# Mutating a minibinder against a Trinavirus tail assembly chaperone

The target was the tail assembly chaperone of Trinavirus, or possibly one domain of it.

Target sequence: MTNKKYYHSEVIEFQNEDTTIAKQLTIKKLKLLTNLFKDHDKEQRKHERRILAEIDEAKKANKEVDEQEIFDRVQEELEAEGSATYIDTLAAGCVIALNAWGVKTPGSKKVTNLDVDYVEENLDYPTMARVCEIAGSMELGSTKDDEGKD

Starting minibinder: MSLREYSAVFFARMYAGYYRHLSRNEPGRIGEALDGLRRVLRAYPDSKFLAVRLARRVYERALR

Here is the predicted structure of the unmutated complex.
């Protein structure tokens, strides 16, 4: 008989001293996170097509290409137009994850009815990213172990 | 696409954008974005998705 433990847990403390115990989401909650990433991907592909088109135009004109500058300009234009950003998707993902795990205030019970305003007020960008990485089961190690795949 | 692929694509875009933000505003902290980029790129070394390809270019340029 073998016990396999494939998930990690991590205590995360926010700037307001609230905490959560972050861990891989259940399959039901993972589907919600997947849908957020799919929706974001659909929006971002429009931007990436514009980037590709601009790079192709520059190459046809035999000009030097700064791909990072093109990408940044297109992203700024879309943000000015009110399009979703990566931060909006991270915050929505954090709402799913934190409500699944619960958030504790110092000396009190877990809360599971948080909204996006709570996330945006109390988590910084690296914390949002870390929450969503753990929730989505993205591998965080430096070693790839997928022998048996090509 | 699987969840892992959607996650990798999402985080490739996010960490590349975060690197751009830090480079302009807080260059002393670029290591945070580079660590995230490295994790994504190691998980998908052969990805053909544009987001991952662009993130790899950001990472490689930053290492020069």
């Amino acid at each position: 008989m073998t016990n396999k433990k494939y998930y990690h847990s991590e205590v995360i403390e926010f700037q307001n001293e609230d905490t959560t115990i972050a861990k891989q989401l259940t399959i039901k909650k993972l589907k919600l996170l997947t849908n957020l990433f799919k929706d974001h991907d659909k929006e971002q592909r429009k931007h990436e097509r514009r980037i590709l088109a601009e790079i192709d135009e520059a190459k046809k004109a035999n000009k030097e290409v700064d791909e990072q500058e093109i990408f940044d300009r297109v992203q700024e234009e879309l943000e000015a137009e009110g399009s979703a950003t990566y931060i909006d998707t991270l915050a929505a993902g954090c709402v799913i994850a934190l409500n699944a795990w619960g958030v504790k205030t110092p000396g009190s019970k877990k809360v599971t009815n948080l909204d996006v305003d709570y996330v945006e007020e109390n988590l910084d960008y690296p914390t949002m990213a870390r929450v969503c990485e753990i929730a989505g089961s993205m591998e965080l190690g430096s070693t790839k172990d997928d022998e048996g795949k090509d | 696409m699987s969840l892992r692929e959607y996650s990798a694509v999402f985080f490739a875009r996010m960490y590349a954008g975060y690197y751009r933000h830090l480079s302009r505003n807080e260059p002393g902290r670029i290591g945070e974005a580079l660590d995230g980029l490295r994790r994504v790129l190691r998980a998908y070394p052969d990805s053909k998705f544009l987001a991952v390809r662009l993130a790899r270019r950001v990472y490689e340029r930053a290492l020069r």

All structures and binding effects described here, however plausible, were computed rather than measured.

## 1. p.Arg4Trp/p.Phe11Leu

The starting design served as the first template, the best design so far. In its first helix, Arg4 formed a salt bridge with target Glu139, and Phe11 packed against target Phe37, Cys132, Glu133 and Met138.

The variant was predicted to bind worse and was dropped. The binder shifted, with Trp4 lying on target Met138 and Leu11 reaching only Glu133. Losing the charge pair, the aromatic packing or both may have been responsible.

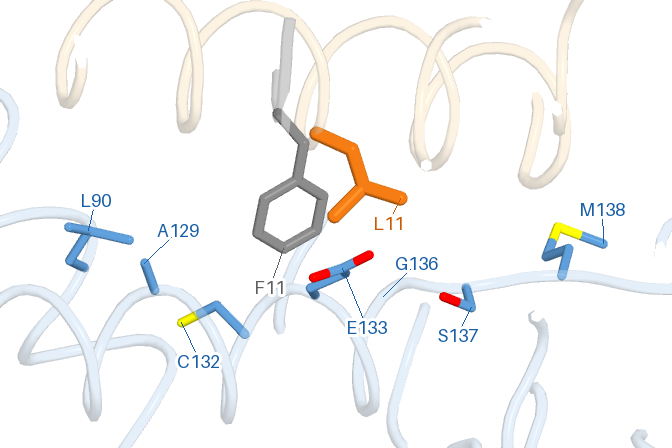
p.Phe11Leu near target Cys132, Glu133 and Met138, with the old side chain gray, the new one orange and target residues blue. Here and below, any dashes link polar atoms that lie close in one sampled model; the text counts only contacts that most of the models share.

## 2. p.Phe10Leu/p.Arg39Tyr

Binder Phe10 sat among target Phe37, His40, Thr89 and Leu90. Arg39, in the binder's second helix, paired with target Glu133.

Relative to the template, this variant was predicted to bind far worse. No reliable binding arrangement emerged, so its contacts could not be read. An aromatic ring and a salt bridge had been removed together, leaving the blame unassigned.

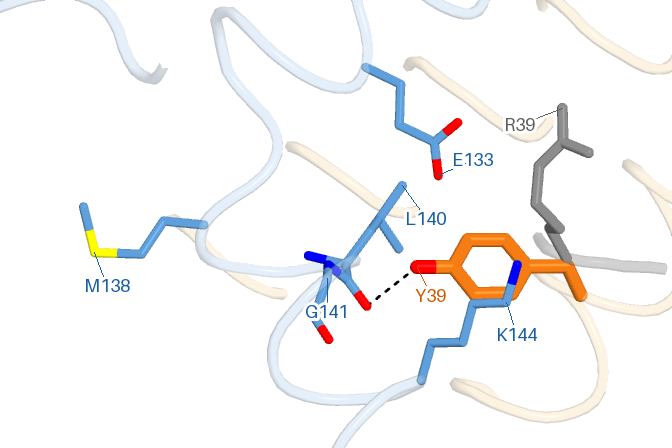
p.Arg39Tyr near target Glu133 and Met138.

## 3. p.Met14Ile

Binder Met14 reached from the first helix to target Tyr86, Leu90, Tyr125 and Ala129.

The computed outcome for target engagement was a loss. Ile14 kept the first three partners and added a backbone hydrogen bond to Tyr125, but no longer touched Ala129. Isoleucine branches close to the backbone and probably fitted this hydrophobic patch less well than long, flexible methionine.

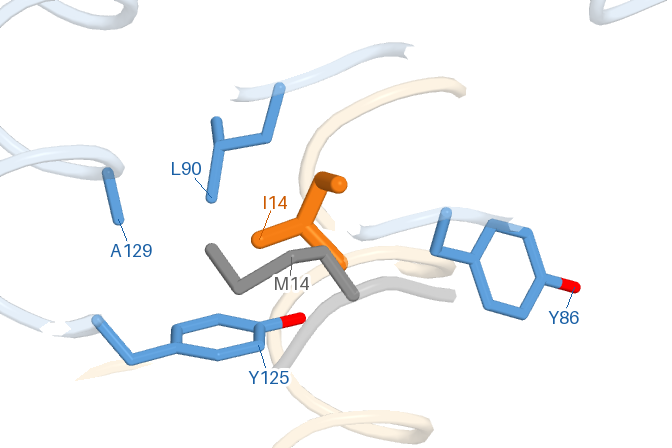
p.Met14Ile among target Tyr86, Leu90, Tyr125 and Ala129.

## 4. p.Phe10Tyr/p.Arg42Met

Binder Phe10 lay against target Phe37, His40, Thr89 and Leu90, while Arg42 in the second helix had no lasting partner.

This variant bound worse in the prediction. Tyr10 retained all four contacts and hydrogen-bonded to the backbone of target Leu90, and Met42 stayed clear of the target. Burying a hydroxyl may have cost more than the bond repaid, although an indirect effect of Met42 could not be excluded.

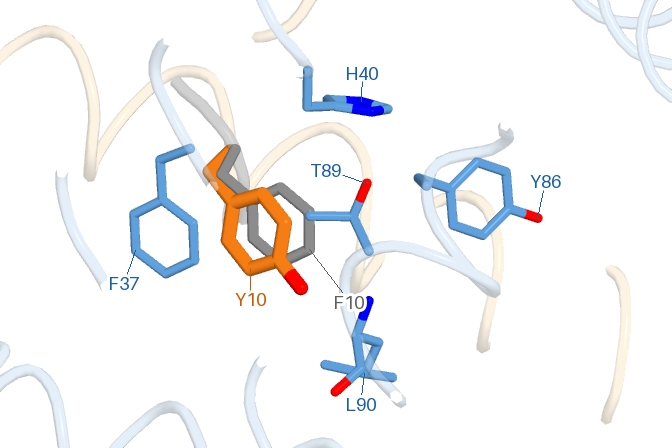
p.Phe10Tyr among target Phe37, His40, Thr89 and Leu90.

## 5. p.Tyr6Lys/p.Tyr15Asn

Both tyrosines belonged to the binder's first helix. Tyr6 rested on target Lys38 and Asp41, and Tyr15 covered target Ala129 and Glu133, hydrogen-bonding to the latter.

Compared with the template, weaker binding was expected. The binder moved, Lys6 only grazed target Asp41, and Asn15 hydrogen-bonded to target Tyr125 instead. The polar replacements probably could not make up for two broad rings.

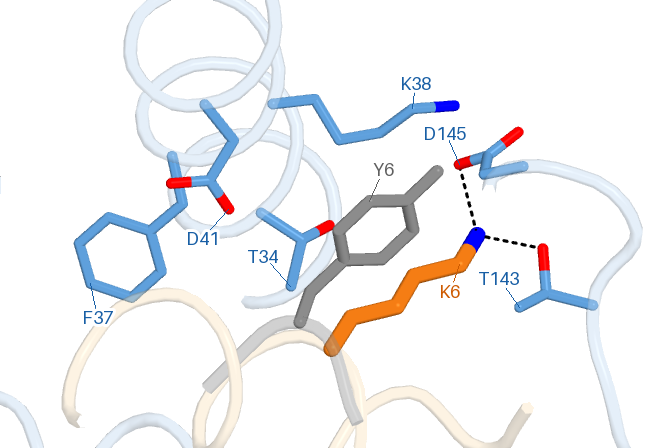
p.Tyr6Lys near target Lys38 and Asp41.

## 6. p.Phe10Met

This mutation changed only binder Phe10, the ring contacting target Phe37, His40, Thr89 and Leu90.

Its modelled effect on engagement was a loss. In a shifted complex, Met10 touched target Leu33 and Phe37 but none of the other former partners. Hydrophobicity alone was apparently insufficient, and the site seemed to prefer a flat, rigid, nonpolar ring.

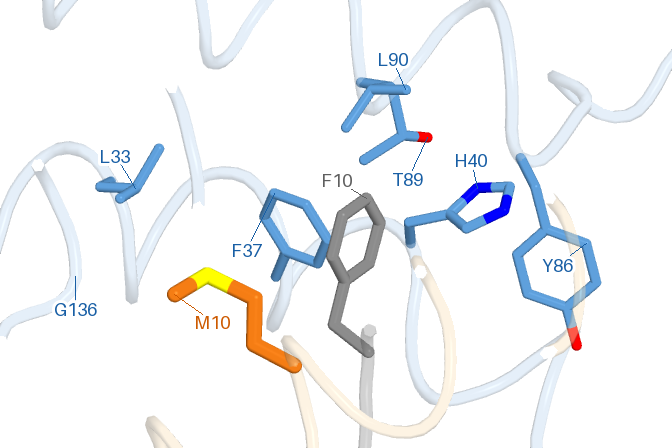
p.Phe10Met near target Leu33, Phe37 and Leu90.

## 7. p.Phe49Ser

Phe49, in a binder loop just before the third helix, made no persistent contact with the target.

The variant was predicted to bind worse. Ser49 found no partner either, and binder Leu54 gained a contact with target Ile51. The contacts did not explain the result, though the ring may have supported the binder's own fold.

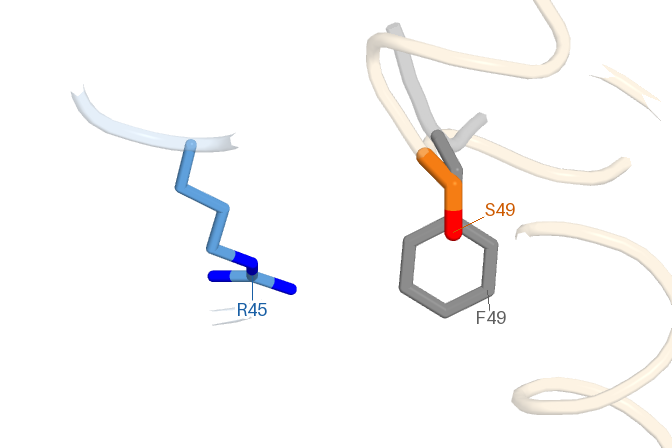
p.Phe49Ser near target Arg45.

## 8. p.Phe11Met/p.Tyr18Leu

Binder Phe11 contacted target Phe37, Cys132, Glu133 and Met138. Two helical turns along, Tyr18 lay on target Tyr125 and Pro126.

Relative to the template, this pair was predicted to bind far better, and the variant became the new template. Met11 packed against target Glu133 and Ser137, while Leu18 kept the tyrosine's partners and added target Ile87. The binder resettled, and its Ser7 hydrogen-bonded to the backbone of target Gly136.

Replacing two bulky rings with aliphatic chains may have let the helix seat more comfortably. Neither mutation was tested alone, so the credit belonged to the pair.

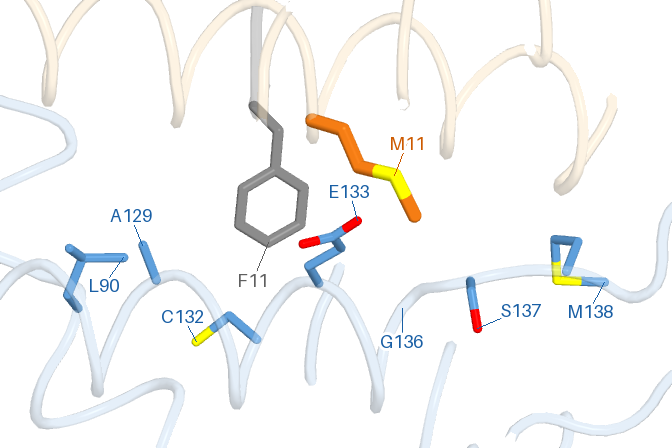
p.Phe11Met near target Glu133, Gly136 and Ser137.

## 9. p.Leu3Lys/p.Ala51Thr

In the new template, Leu3 packed against target Ile27, Lys31 and Met138. Ala51, in the binder's third helix, only brushed target Glu48.

The computed outcome for engagement was a large loss. Lys3 still touched target Ile27 and Met138, and Thr51 hydrogen-bonded to Glu48, but binder Leu18 lost target Ile87 and binder Arg13 lost target Tyr86. A charge beside nonpolar residues, or extra bulk at position 51, may have unsettled the central packing.

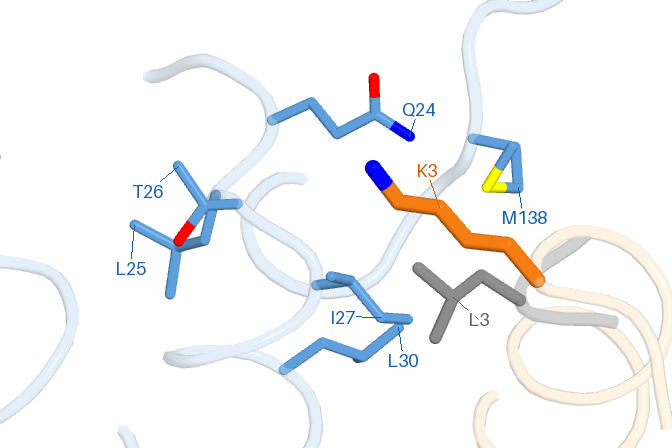
p.Leu3Lys near target Ile27 and Met138, with the old binder laid onto the new pose.

## 10. p.Ala43Val/p.Tyr44Thr

Ala43, ending the binder's second helix, made slight contact with target Leu140. Tyr44 in the following loop had no regular partner.

This variant was modelled as binding far worse. Val43 packed on target Leu140 and Thr44 remained unengaged, but the binder moved and its Leu18 parted from target Ile87. Both new residues are β-branched and might have distorted the end of the helix, though the local contacts gave no clear explanation.

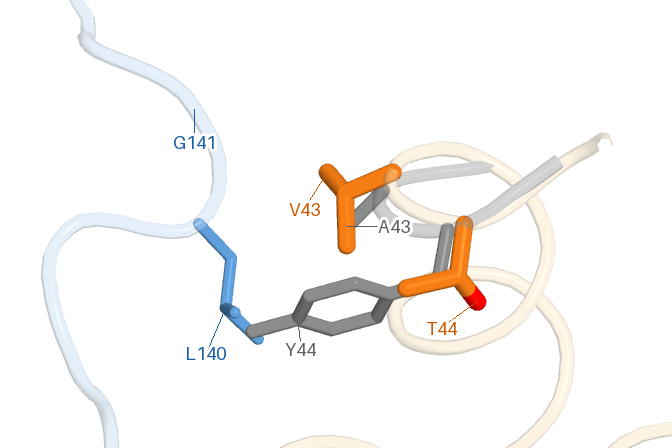
p.Ala43Val/p.Tyr44Thr near target Leu140 and Gly141, with the old binder laid onto the new pose.

## 11. p.Arg29Lys/p.Arg39Leu

Binder Arg29, in a loop, paired with target Asp124 and lay on Pro126. Binder Arg39 paired with target Glu133, close to the like charge of Arg130.

Against the template, the prediction was for weaker binding. Neither Lys29 nor Leu39 held on to the target, and the binder shifted. The two lost salt bridges probably outweighed any relief from repulsion. Lysine preserved the charge but did not reproduce arginine's contacts.

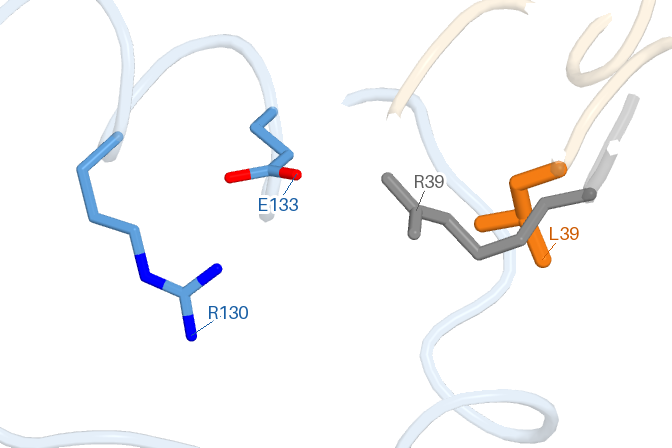
p.Arg39Leu near target Arg130 and Glu133.

## 12. p.Leu54Arg

Leu54, in the binder's third helix, packed against target Glu48, Ile51 and Phe71.

The expected effect on engagement was a loss. In a displaced complex, Arg54 lay against the positively charged target Arg45, and binder Arg13 lost its salt bridge to target Asp41. The mutation had likely exchanged useful hydrophobic packing for repulsion.

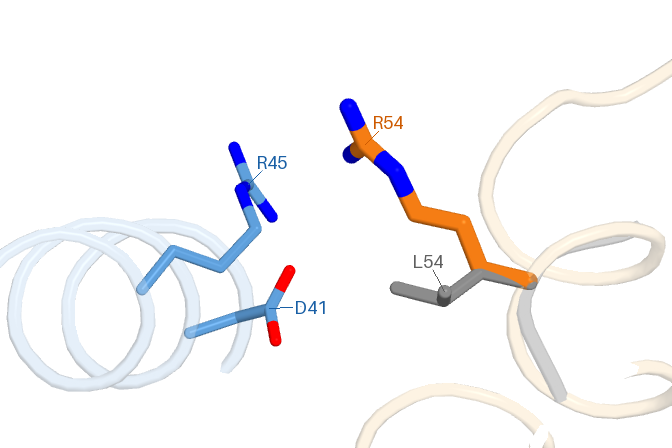
p.Leu54Arg near target Asp41 and Arg45, with the old binder laid onto the new pose.

## 13. p.Leu50Thr

Leu50, in the same binder helix, touched target Arg49 and Leu52.

The variant was predicted to bind about equally well, and the template was retained. Thr50 kept target Leu52 and hydrogen-bonded to Glu48. On this mixed polar and nonpolar surface, the bond may have offset the reduced packing.

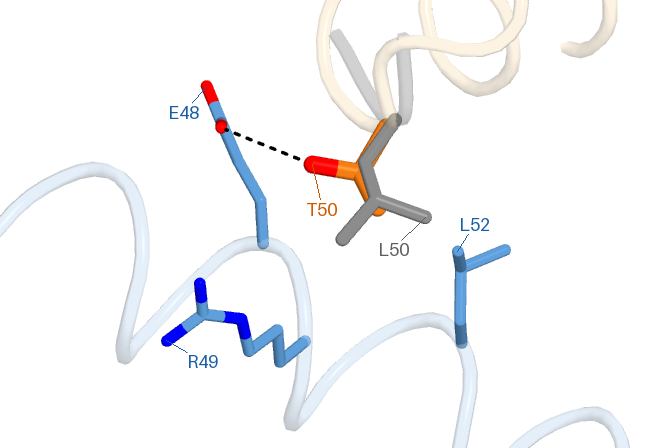
p.Leu50Thr near target Glu48, Arg49 and Leu52.

## 14. p.Tyr6Leu/p.Glu32Tyr

Binder Tyr6 now packed on target Thr34 and Asp41 and hydrogen-bonded to Asp41 and Tyr86. Glu32, in the binder's second helix, touched target Pro126.

Relative to the template, this variant was expected to bind worse. The binder shifted, Leu6 had no stable partner, and Tyr32 simply maintained the proline contact. Losing the ring and hydroxyl at position 6 was a plausible cause, but was not tested separately.

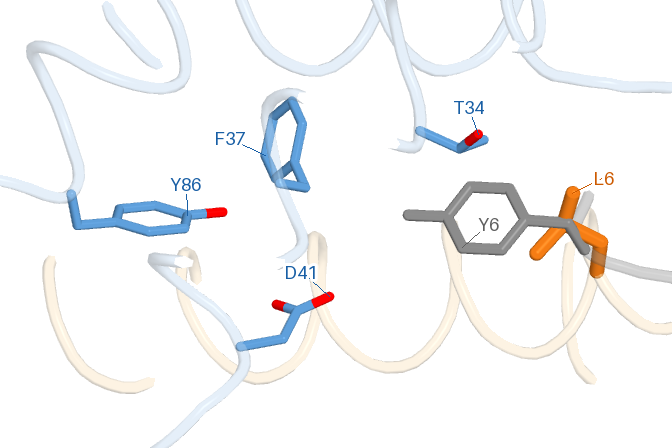
p.Tyr6Leu near target Thr34, Asp41 and Tyr86.

## 15. p.Gly17Ala

Gly17, within the binder's first helix, scarcely reached target Ile87.

The predicted outcome for engagement was an improvement, and this variant became the template. Ala17 packed against target Ile87 with little change elsewhere. Its methyl group probably filled a small gap, and alanine's greater preference for helices may also have helped.

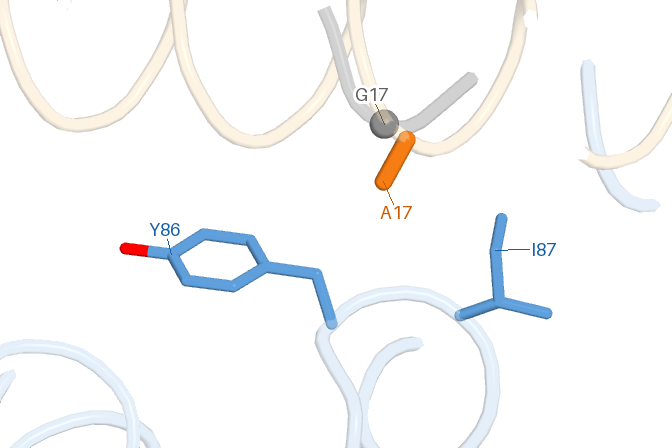
p.Gly17Ala beside target Tyr86 and Ile87.

## 16. p.Arg4Glu

Binder Arg4 both packed against target Glu139 and formed a salt bridge with it.

This variant bound worse in the model. Glu4 made no sustained contact, and binder Tyr6 lost its hold on target Asp41. Reversing the charge beside an acidic residue probably loosened this end of the helix.

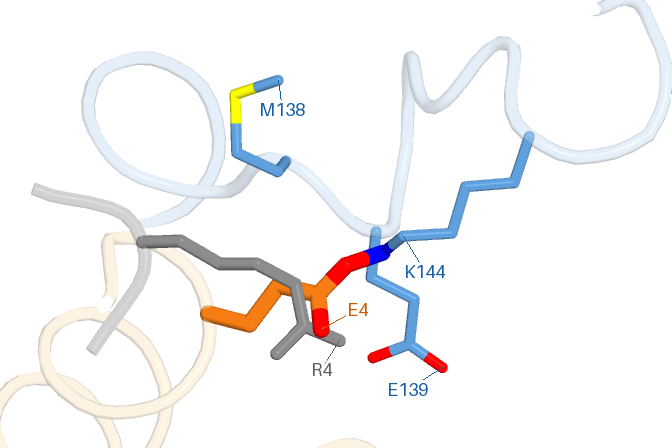
p.Arg4Glu near target Met138, Glu139 and Lys144.

## 17. p.Arg20Glu

Arg20, late in the binder's first helix, formed salt bridges with target Asp72 and Glu79. It also packed on Asp72 and Gln75 and hydrogen-bonded to the Asp72 backbone.

Compared with the template, predicted binding was about the same, and the mutation was not kept. Glu20 hydrogen-bonded to target Gln68 but sat near the like charge of Asp72. The third helix gained packing on target Ile55, Glu67 and Phe71, which may have compensated. Alternatively, the original bridges may have contributed little.

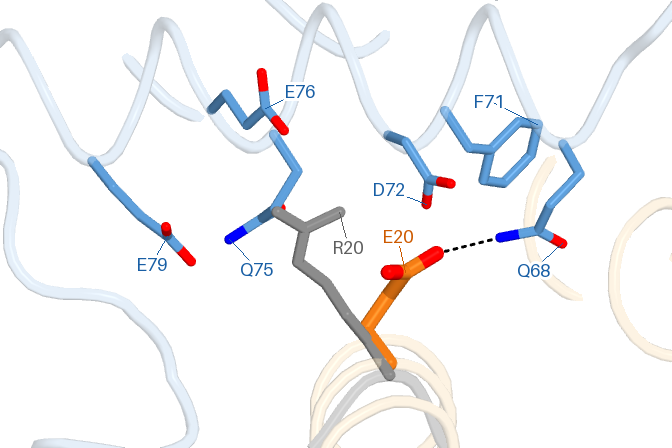
p.Arg20Glu near target Gln68, Asp72, Gln75 and Glu79.

## 18. p.Arg29Met

Binder Arg29 reached from its loop to pair with target Asp124 and pack on Pro126.

The computed effect on engagement was a loss. Met29 preserved the proline contact but could not form the salt bridge, and other contacts were unchanged. This suggested that the charge pair mattered, consistent with Lys29 failing to make it in variant 11.

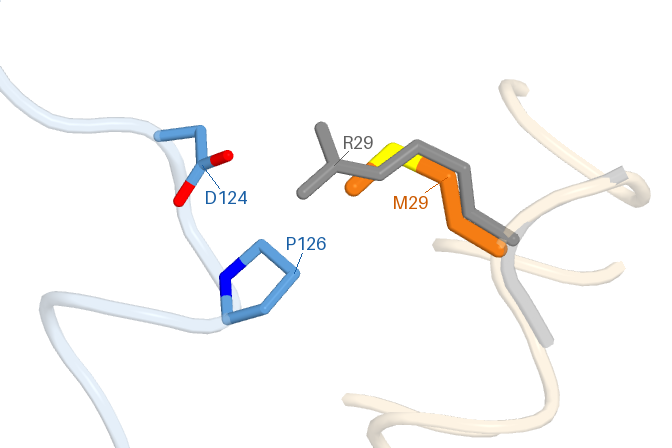
p.Arg29Met near target Asp124 and Pro126.

## What this target wants from a binder

The best design carried p.Phe11Met/p.Gly17Ala/p.Tyr18Leu. It was predicted to bind far better than the starting design, with a confidently modelled interface.

Final minibinder: MSLREYSAVFMARMYAALYRHLSRNEPGRIGEALDGLRRVLRAYPDSKFLAVRLARRVYERALR

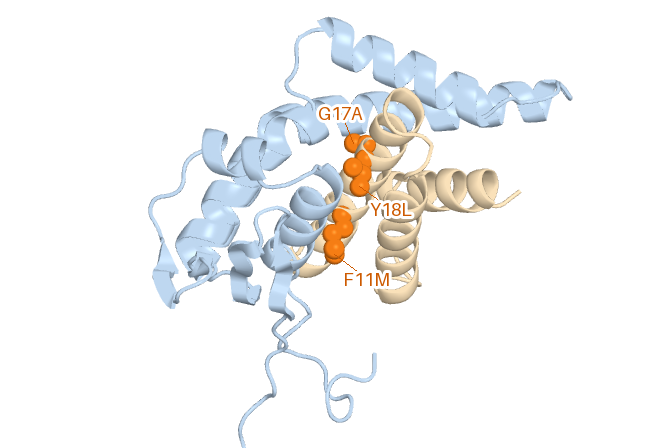
The final complex, with the target pale blue, the binder pale orange and the side chains that differ from the start as orange spheres.

The predictions favored a first helix with a closely fitted hydrophobic face. That meant phenylalanine at binder position 10 against target Phe37, unbranched methionine at 14 against target Tyr86, Leu90 and Ala129, and a small alanine at 17 against target Ile87. Met11 and Leu18 were favored together over the original rings. Tyrosines at binder positions 6 and 15 offered both packing and hydrogen bonds to target Asp41 and Glu133, although they were only replaced in double mutants.

Around this core, the predictions favored binder Arg4 and Arg29 facing target Glu139 and Asp124, and leucine at 54 against target Ile51. Support for binder Arg39 opposite target Glu133 came only from paired mutations. Binder Arg13 bridged target Asp41 and Glu48 but was never varied, while positions 20 and 50 each tolerated a substitution.

The predictions argued against reshaping binder positions 10 and 14, removing the charge pairs at 4 and 29, or placing a positive charge at 54 near target Arg45. They also warned against treating residues without target contacts, such as binder Phe49, as freely replaceable.